# Antibody Fv designs against small, acid-soluble spore protein I

The target, from Paenibacillaceae and possibly one domain of the full protein: MPIQLTLRQAIMQRMKGKSEEELKEVINDSIGGQEQVLPGLGVLFEVIWENGNPELHEQLVHTLEEHLK

The starting Fv: VH: QVQLQESGPGLVKPSETLSLTCTVSGGSVSGYFWSWIRQPPGKGLEWIGYILDSGRISYNPSLKSRVTISVDTAKNQFSLNLNSVTAADTAVYYCARDNGKATPHEYFPAHLGVWGQGTPVTVSS VL: DIVMTQSPLSLPVTPGEPASMSCRSSQSLGNPLVIIVYDWYLQKPGQSPQLLIYLDSYRASGVSDRFSGSGSGTNFTLKISRVEAEDVGVYYCMQKTLYTFTFGPGTKVDIK

Structure prediction before any mutation:
Amino acid sequence: MPIQLTLRQAIMQRMKGKSEEELKEVINDSIGGQEQVLPGLGVLFEVIWENGNPELHEQLVHTLEEHLK
Amino acid sequence: QVQLQESGPGLVKPSETLSLTCTVSGGSVSGYFWSWIRQPPGKGLEWIGYILDSGRISYNPSLKSRVTISVDTAKNQFSLNLNSVTAADTAVYYCARDNGKATPHEYFPAHLGVWGQGTPVTVSS
Amino acid sequence: DIVMTQSPLSLPVTPGEPASMSCRSSQSLGNPLVIIVYDWYLQKPGQSPQLLIYLDSYRASGVSDRFSGSGSGTNFTLKISRVEAEDVGVYYCMQKTLYTFTFGPGTKVDIK
């Protein structure tokens, strides 16, 4: 079978080892930017969700609800 | 192993539709991405578009308004229609299979590993 | 729109010696969340293209280890460690995103 890279794998490989400041810079540079960044932002959101606690989940959902009205 | 063969008319009149078919043997059209590529005489390769039999399609933006790619799983074929052709559409047309197995949510294109022999198409009066 | 360049466009080679060619994309280097990968294809005279390198640096099945691919960002290189007469043809890089593929203009390799 040929080597095949998933979106999640590609994003994780490119983001591996980035510092908190570097991660913030990538996210900030992506906001309001090219549509092509949106799948990658989705992968990052998934990482945050899967590794966050219930308090973080509530904060995230509350923020979304407030701005999707 | 998987083999691809392009077929269709070699001569098409300007303003008409170019229609080509790629017949797949030794494997199934299902679960793979299939591409059309062309090469004008003496020039480089140009990717036209791809299709996954479950419905995901992408076209070269420069051709998007004139191109339709489709799959016929019952005949194990995929096809290219290019509308409103001009002399600039004269080329050898290739079909190719992406070797990556597609999944609905995780697909990242792998590479064009299997190619047809190519079929020349001339657009002329 | 993505503009691809390849350098050189014409590469005369001597059998037994190394050769190198490059591929560059106008796509922005800045954002790591924009996933871009590169393939290399060889079209020998009178033949259909064939895959040499995919995902920047992996050799396709059956491709000689004389071929290697490398690079980062928007600049990618194909190297042939020792050129053979059978290596004559046009080498195309192809940039792939999630949505579109774009070929470079090709590097024509000929024996001097």

The site has two parts. One is the target's N-terminal loop, Pro2 to Thr6, which meets CDR-H3 and the region around CDR-L2. The other is a largely nonpolar helical surface that includes Ile11, Met15, Val26, Val37, Gly40, Leu41 and Leu44 and meets CDR-L1.

Residues are numbered sequentially along each chain, not by an antibody scheme, and binder residues are marked VH or VL. Every structure and outcome here is computed, and none rests on a binding measurement. Each variant is built on the current lead, initially the starting Fv, and compared with it.

## Variant 1

VH takes serine in place of Glu106 and methionine in place of Phe108; VL takes leucine in place of Val34 and phenylalanine in place of Tyr54. Predicted affinity is essentially unchanged, and the swaps are not kept.

VH Ser106 trades contact with target Thr6 for a hydrogen bond to Gln4, while VH Met108 engages target Gln4, Thr6 and Leu7. VL Leu34 adds contact with target Val37 and a backbone hydrogen bond to Arg14. Lacking a hydroxyl, VL Phe54 loses the hydrogen bond to the backbone of target Ile3 but still lies against that residue. Gains and losses may cancel.

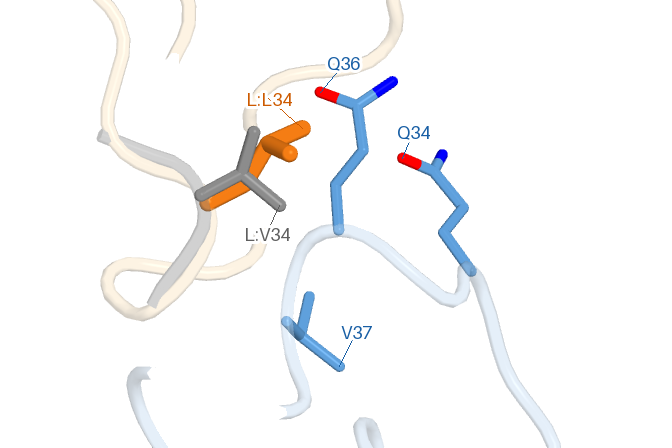
Leucine in place of VL Val34 near target Gln34, Gln36 and Val37, with the old side chain gray, the new one orange and the target's residues blue. Only one of the repeated predictions is pictured each time, with dashes for its possible hydrogen bonds; only those that persist from model to model count as bonds in the text.

## Variant 2

VL takes alanine in place of Pro32, phenylalanine in place of Leu33 and leucine in place of Tyr58. Predicted affinity decreases sharply, and the lead stands.

No reliable complex emerges, so only the old contacts offer clues. VL Leu33 nestles among target Ile11, Met15, Val26, Val37, Gly40, Leu41 and Leu44, where a rigid ring may not fit. VL Pro32 lies against target Met15, Lys18 and Val26, and VL Tyr58 against Ile3.

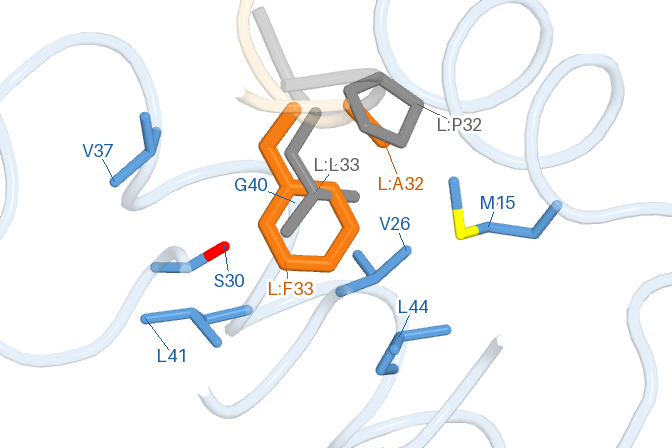
Phenylalanine in place of VL Leu33 and alanine in place of VL Pro32, near target Met15, Val26, Val37 and Leu41.

## Variant 3

The swaps are lysine in place of VH Glu106, tyrosine in place of VH Phe108 and alanine in place of VL Leu33. A large decrease in predicted affinity follows, and they are set aside.

The binding mode becomes uncertain. Alanine would leave much of the hydrophobic pocket around VL Leu33 empty, although the charge reversal beside target Thr6 could also contribute.

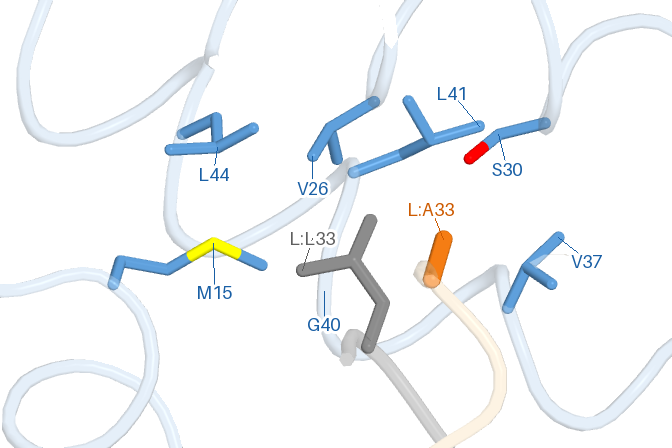
Alanine in place of VL Leu33, near target Met15, Val26, Leu41 and Leu44.

## Variant 4

VL receives isoleucine in place of Asn31, threonine in place of Pro32, glutamate in place of Tyr54 and phenylalanine in place of Leu55. Predicted affinity decreases steeply, leaving the lead as it is.

The Fv cannot be placed with confidence. Isoleucine cannot make the side-chain hydrogen bond that VL Asn31 offers target Ser30, and glutamate would put a charge against nonpolar target Ile3. Both halves of the site are probably disturbed.

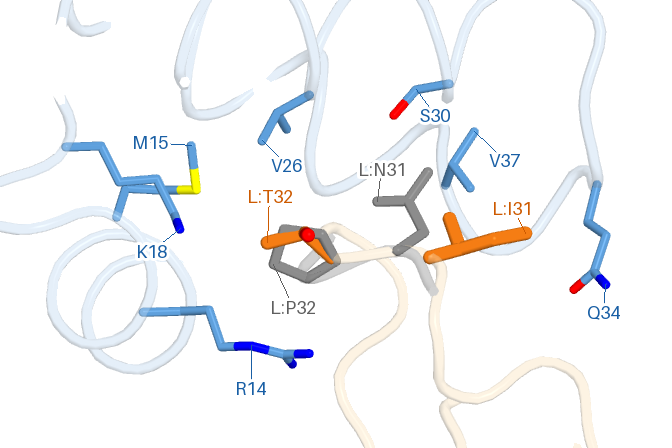
Threonine in place of VL Pro32 and isoleucine in place of VL Asn31, near target Arg14, Val26 and Ser30.

## Variant 5

This variant has methionine in place of VH Phe108, isoleucine in place of VL Leu33 and alanine in place of VL Leu55. It is dropped, with a large decrease in predicted affinity.

No dependable structure results. The methionine was tolerated in variant 1, which points toward the VL swaps. Isoleucine matches leucine in size but branches nearer the backbone and may fit the pocket poorly, while alanine offers little surface to target Ile3.

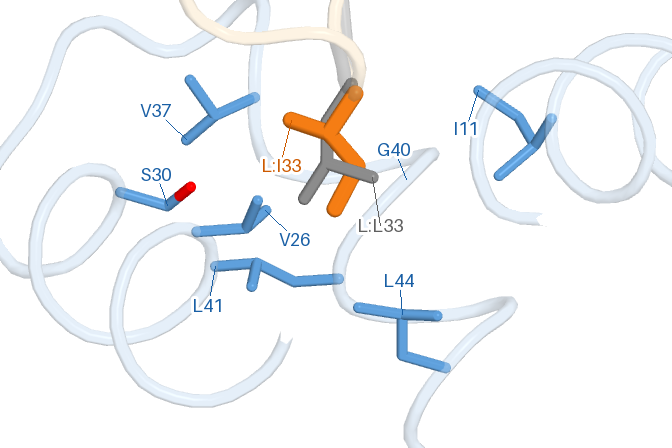
Isoleucine in place of VL Leu33, near target Ile11, Val26, Leu41 and Leu44.

## Variant 6

VH takes arginine in place of Lys101; VL takes tyrosine in place of Asn31, lysine in place of Ile35 and isoleucine in place of Leu98. Predicted affinity decreases greatly, and nothing carries forward.

The complex is too uncertain to read. VL Ile35 rests on target Ala10, Ile11 and Arg14, so lysine would bring a positive charge to a nonpolar patch beside an arginine. The other swaps alter residues touching target Gln4, Ser30 and Pro39.

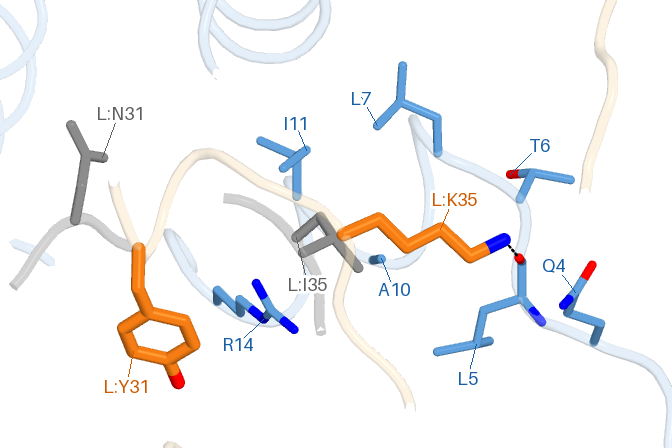
Lysine in place of VL Ile35 and tyrosine in place of VL Asn31, with target Ala10, Ile11 and Arg14 among the residues drawn.

## Variant 7

VH has glutamine in place of Tyr107 and valine in place of Phe108; VL has leucine in place of Pro32 and methionine in place of Leu55. The result is a marked decrease in predicted affinity, so the lead holds.

No clear arrangement is found. The two VH residues had little contact to lose. VL Pro32, however, forms a backbone hydrogen bond with target Arg14, and its ring may hold CDR-L1 in a shape that leucine cannot maintain.

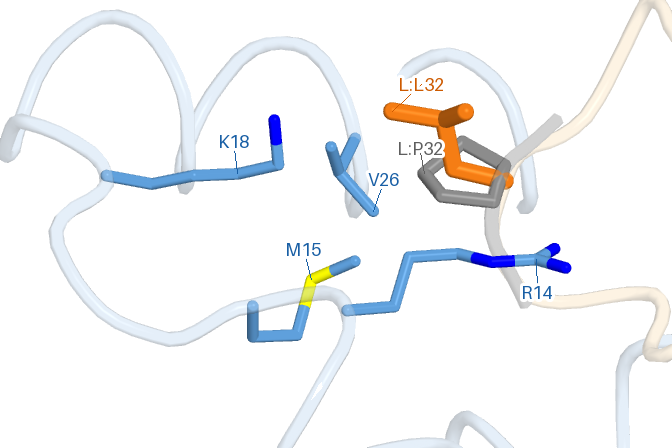
Leucine in place of VL Pro32, near target Arg14, Met15, Lys18 and Val26.

## Variant 8

VH takes glutamine in place of Glu106 and asparagine in place of Phe108; VL takes tyrosine in place of Leu33 and phenylalanine in place of Tyr54. Predicted affinity decreases by a wide margin, and the set is discarded.

The model gives no trustworthy complex. VL Phe54 was tolerated in variant 1, making VL Tyr33 a likelier cause: it brings both bulk and a hydroxyl to the nonpolar pocket.

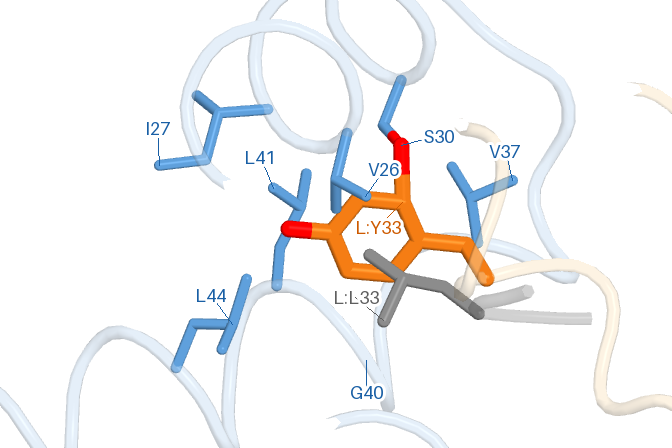
Tyrosine in place of VL Leu33, near target Val26, Ser30, Val37 and Leu41.

## Variant 9

Proline goes in place of VH His111, while VL takes isoleucine in place of Val34, histidine in place of Tyr58 and glutamine in place of Lys96. Predicted affinity stays about level, and the lead is retained.

VL Ile34 extends from target Gln36 to Gln34 and Val37 and gains a backbone hydrogen bond to Arg14. Meanwhile VH 111 leaves target Pro2, VL 58 leaves Ile3, VH Glu106 leaves Thr6 and VL Leu33 leaves Val37. VL 96 has no stable contact either way. These lost contacts may be minor, or offset by the isoleucine.

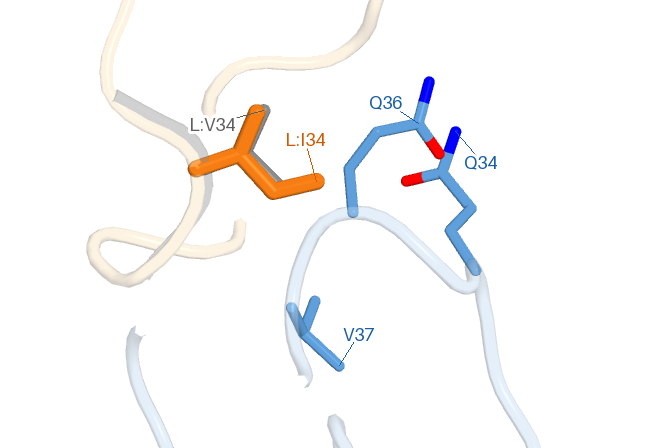
Isoleucine in place of VL Val34, near target Gln34, Gln36 and Val37.

## Variant 10

The swaps are alanine in place of VH Tyr107, tyrosine in place of VL Leu33 and phenylalanine in place of VL Ile35. Predicted affinity decreases heavily, and none is kept.

The binding mode is unresolved. VL Leu33 and VL Ile35 both touch target Ile11, and aromatic rings at both positions may crowd CDR-L1 off the helices.

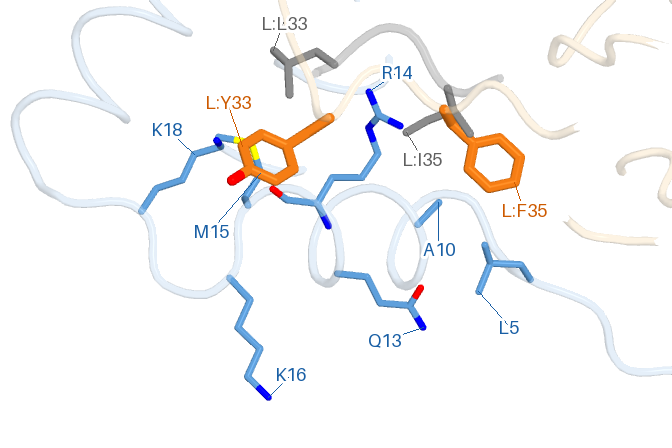
Tyrosine in place of VL Leu33 and phenylalanine in place of VL Ile35, laid onto the earlier design's pose near target Ala10, Arg14 and Met15.

## Variant 11

VH receives aspartate in place of Tyr107 and isoleucine in place of Ala110; VL receives aspartate in place of Tyr54 and phenylalanine in place of Tyr99. The decrease in predicted affinity is large, and the lead remains.

No convincing complex forms in the model. Of these residues, only VL Tyr54 had substantial target contact, and a short, charged aspartate is a poor substitute for its ring against target Ile3. Indirect effects on CDR-H3 are also possible.

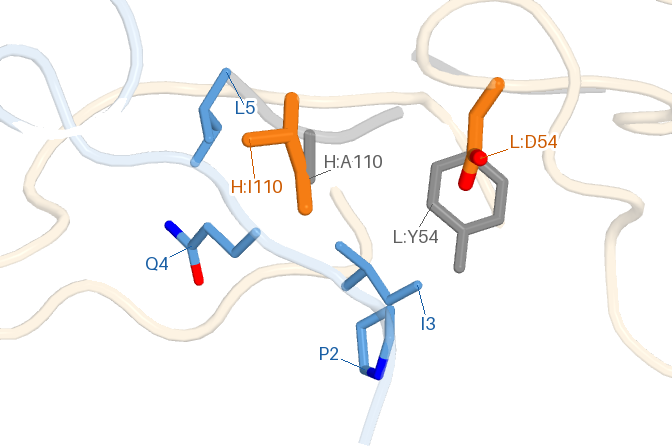
Aspartate in place of VL Tyr54 and isoleucine in place of VH Ala110, laid onto the earlier design's pose near target Pro2 to Leu5.

## Variant 12

VL takes tryptophan in place of Tyr54, leucine in place of Tyr58 and aspartate in place of Tyr99. Predicted affinity decreases sharply, so the variant goes no further.

Its placement is unreliable. Tryptophan may be too large for the space beside target Ile3, which VL Tyr58 also touches. The aspartate adds a charge where VL Tyr99 only grazed target Pro39.

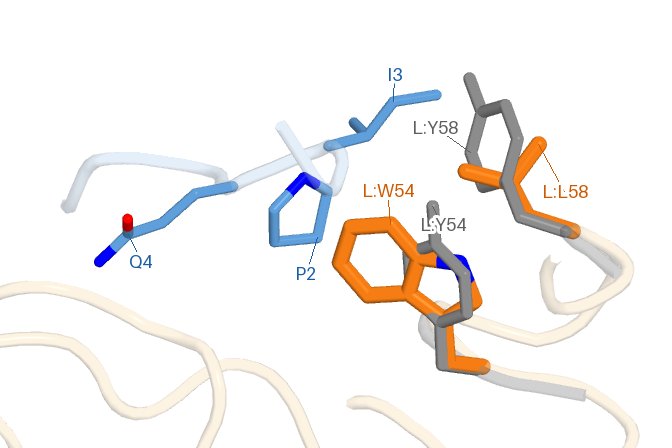
Tryptophan in place of VL Tyr54 and leucine in place of VL Tyr58, laid onto the earlier design's pose near target Pro2, Ile3 and Gln4.

## Variant 13

The swaps are lysine in place of VH Thr103, phenylalanine in place of VH Pro109 and isoleucine in place of VL Val34. Predicted affinity increases, and this becomes the current lead.

VH Pro109 had no lasting target contact. Phenylalanine lies against target Leu5 and forms a main-chain hydrogen bond with it; unlike proline, it has a backbone NH available for such pairing. VH Tyr107 also pairs with the backbone of target Leu7, suggesting a strand-like association, and VH Phe108 gains contact with target Thr6. VH Lys103 only brushes target Gln4.

VL Ile34 again reaches target Gln34 and Val37, and VL Pro32 now leans on Arg14. Since the isoleucine brought no net gain in variant 9, VH Phe109 is a plausible contributor, though it is not tested alone.

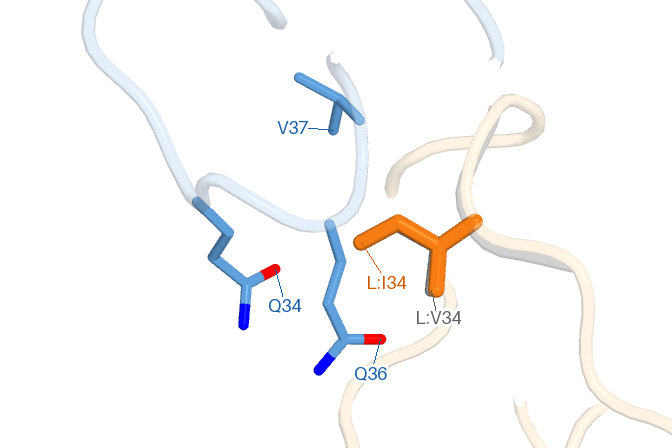
Isoleucine in place of VL Val34, beside target Gln34, Gln36 and Val37.

## Variant 14

VH takes isoleucine in place of Phe33 and valine in place of Phe108; VL takes proline in place of Leu29 and phenylalanine in place of Tyr99. Predicted affinity increases, and all four swaps enter the lead.

The contacts do not explain the gain. VH 33 and VL 29 have no persistent target contact before or after, VL 99 loses its faint touch on target Pro39, and VH Val108 merely skims target Gln4 to Thr6. Packing on target Arg14 passes from VL Pro32 to VL Ile35. A change in loop shape or rigidity is one possibility.

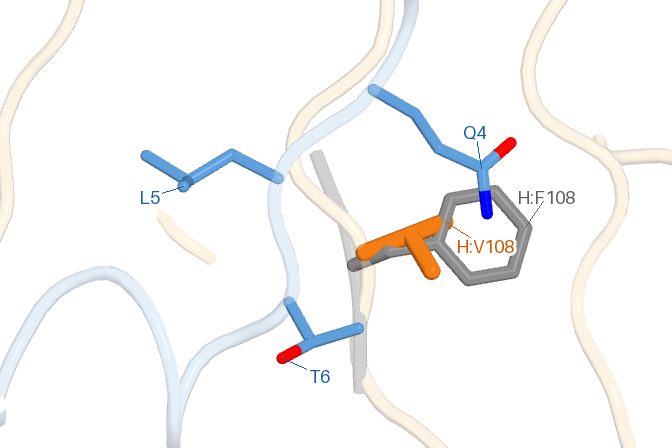
Valine in place of VH Phe108, near target Gln4, Leu5 and Thr6.

## Variant 15

VL has tyrosine in place of Pro32, histidine in place of Tyr58 and phenylalanine in place of Leu98. Predicted affinity decreases greatly, and the lead is unchanged.

VL Tyr32 keeps the backbone hydrogen bond to target Arg14 and contact with Val26, adding packing on Arg14, Met15 and Lys18. VL His58 touches target Ile3, which the tyrosine no longer does in this lead. VL Phe98 keeps target Leu7 but loses Pro39. The added contacts evidently do not compensate, perhaps for that loss or for losing proline's restraint on CDR-L1.

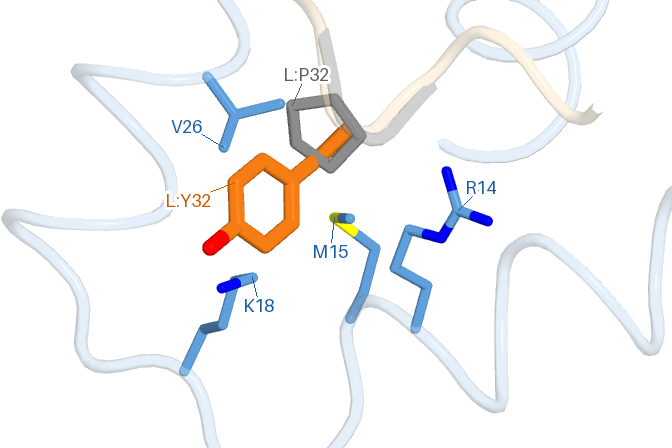
Tyrosine in place of VL Pro32, near target Arg14, Met15, Lys18 and Val26.

## Variant 16

VL takes isoleucine in place of Pro32, serine in place of Leu33 and isoleucine in place of Tyr54. With a large decrease in predicted affinity, the variant is set aside.

No well-defined complex remains. Small, polar serine is ill suited to the pocket lined by target Ile11, Met15, Leu41 and Leu44, and the other swaps remove the CDR-L1 proline and the ring against target Ile3.

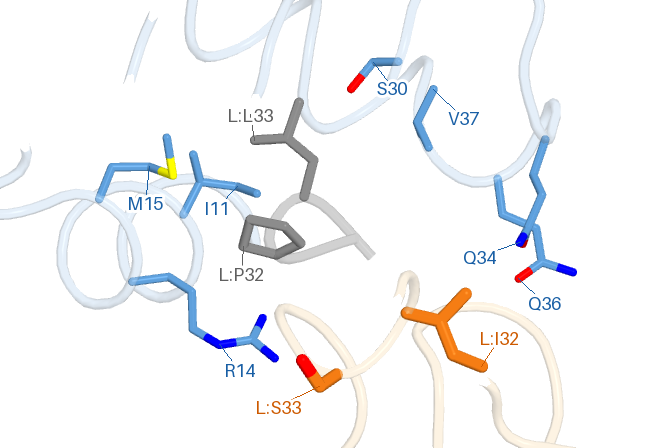
Serine in place of VL Leu33 and isoleucine in place of VL Pro32, laid onto the earlier design's pose near target Ile11, Arg14 and Met15.

## Variant 17

VH takes leucine in place of Val108 and glycine in place of Phe109; VL takes phenylalanine in place of Pro32 and asparagine in place of Tyr54. Predicted affinity decreases steeply, and the lead stays.

Glycine gives up the packing on target Leu5 and Leu7, and the main-chain bond to Leu5 shifts to VH Leu108. VH Lys101 and VH Tyr107 lose their backbone bonds to target Gln4 and Leu7. VL Asn54 hardly reaches target Ile3, and VL Leu55 leaves Gln4. VL Phe32 keeps the proline's contacts and adds packing on target Arg14, and VL Gln27 gains a hydrogen bond to target Gln36. These gains appear too small to offset the loosened N-terminal loop.

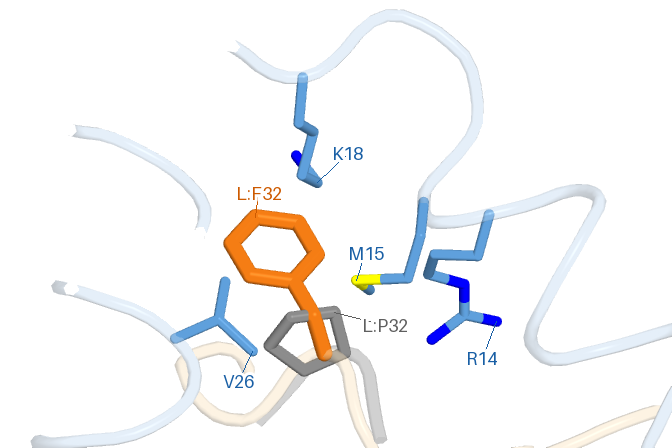
Phenylalanine in place of VL Pro32, near target Arg14, Met15, Lys18 and Val26.

## The final design

The best design overall is variant 14: VH: QVQLQESGPGLVKPSETLSLTCTVSGGSVSGYIWSWIRQPPGKGLEWIGYILDSGRISYNPSLKSRVTISVDTAKNQFSLNLNSVTAADTAVYYCARDNGKAKPHEYVFAHLGVWGQGTPVTVSS VL: DIVMTQSPLSLPVTPGEPASMSCRSSQSPGNPLIIIVYDWYLQKPGQSPQLLIYLDSYRASGVSDRFSGSGSGTNFTLKISRVEAEDVGVYYCMQKTLFTFTFGPGTKVDIK

It differs from the start by VH Ile33, Lys103, Val108 and Phe109, and VL Pro29, Ile34 and Phe99. Its predicted affinity is far higher, though the modelled interface is only moderately confident.

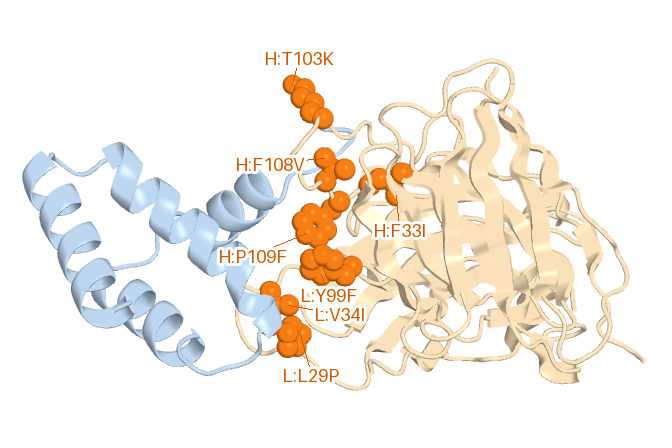
The final complex, with the target pale blue, the binder pale orange and the side chains that differ from the start as orange spheres.

## What the predictions favor

Every variant combines swaps, so preferences at single positions are inferences.

On the target's helices, the predictions favor leucine at VL 33 in the pocket formed by Ile11, Met15, Val26, Gly40, Leu41 and Leu44, with proline before it at VL 32. Every variant changing either has much lower predicted affinity, even with isoleucine at VL 33. Around them, the models favor VL Asn31 bonded to target Ser30 and aliphatic side chains at VL 34, 35 and 98, facing target Val37, Ile11 and Pro39 respectively.

Along the target's N-terminus, they favor main-chain pairing of VH 107 and 109 with Leu7 and Leu5, phenylalanine at VH 109 to cover those leucines, and a backbone bond from VH Lys101 to Gln4. Target Ile3 is best met by VL Leu55 and a tyrosine or phenylalanine ring at VL 54. VH 106, 108 and 111 and VL 58 appear more forgiving.

The predictions argue against charges at VL 35 or 54, against small, polar or aromatic side chains at VL 33, and against trading VL Pro32 for a larger residue simply because it touches more of the target.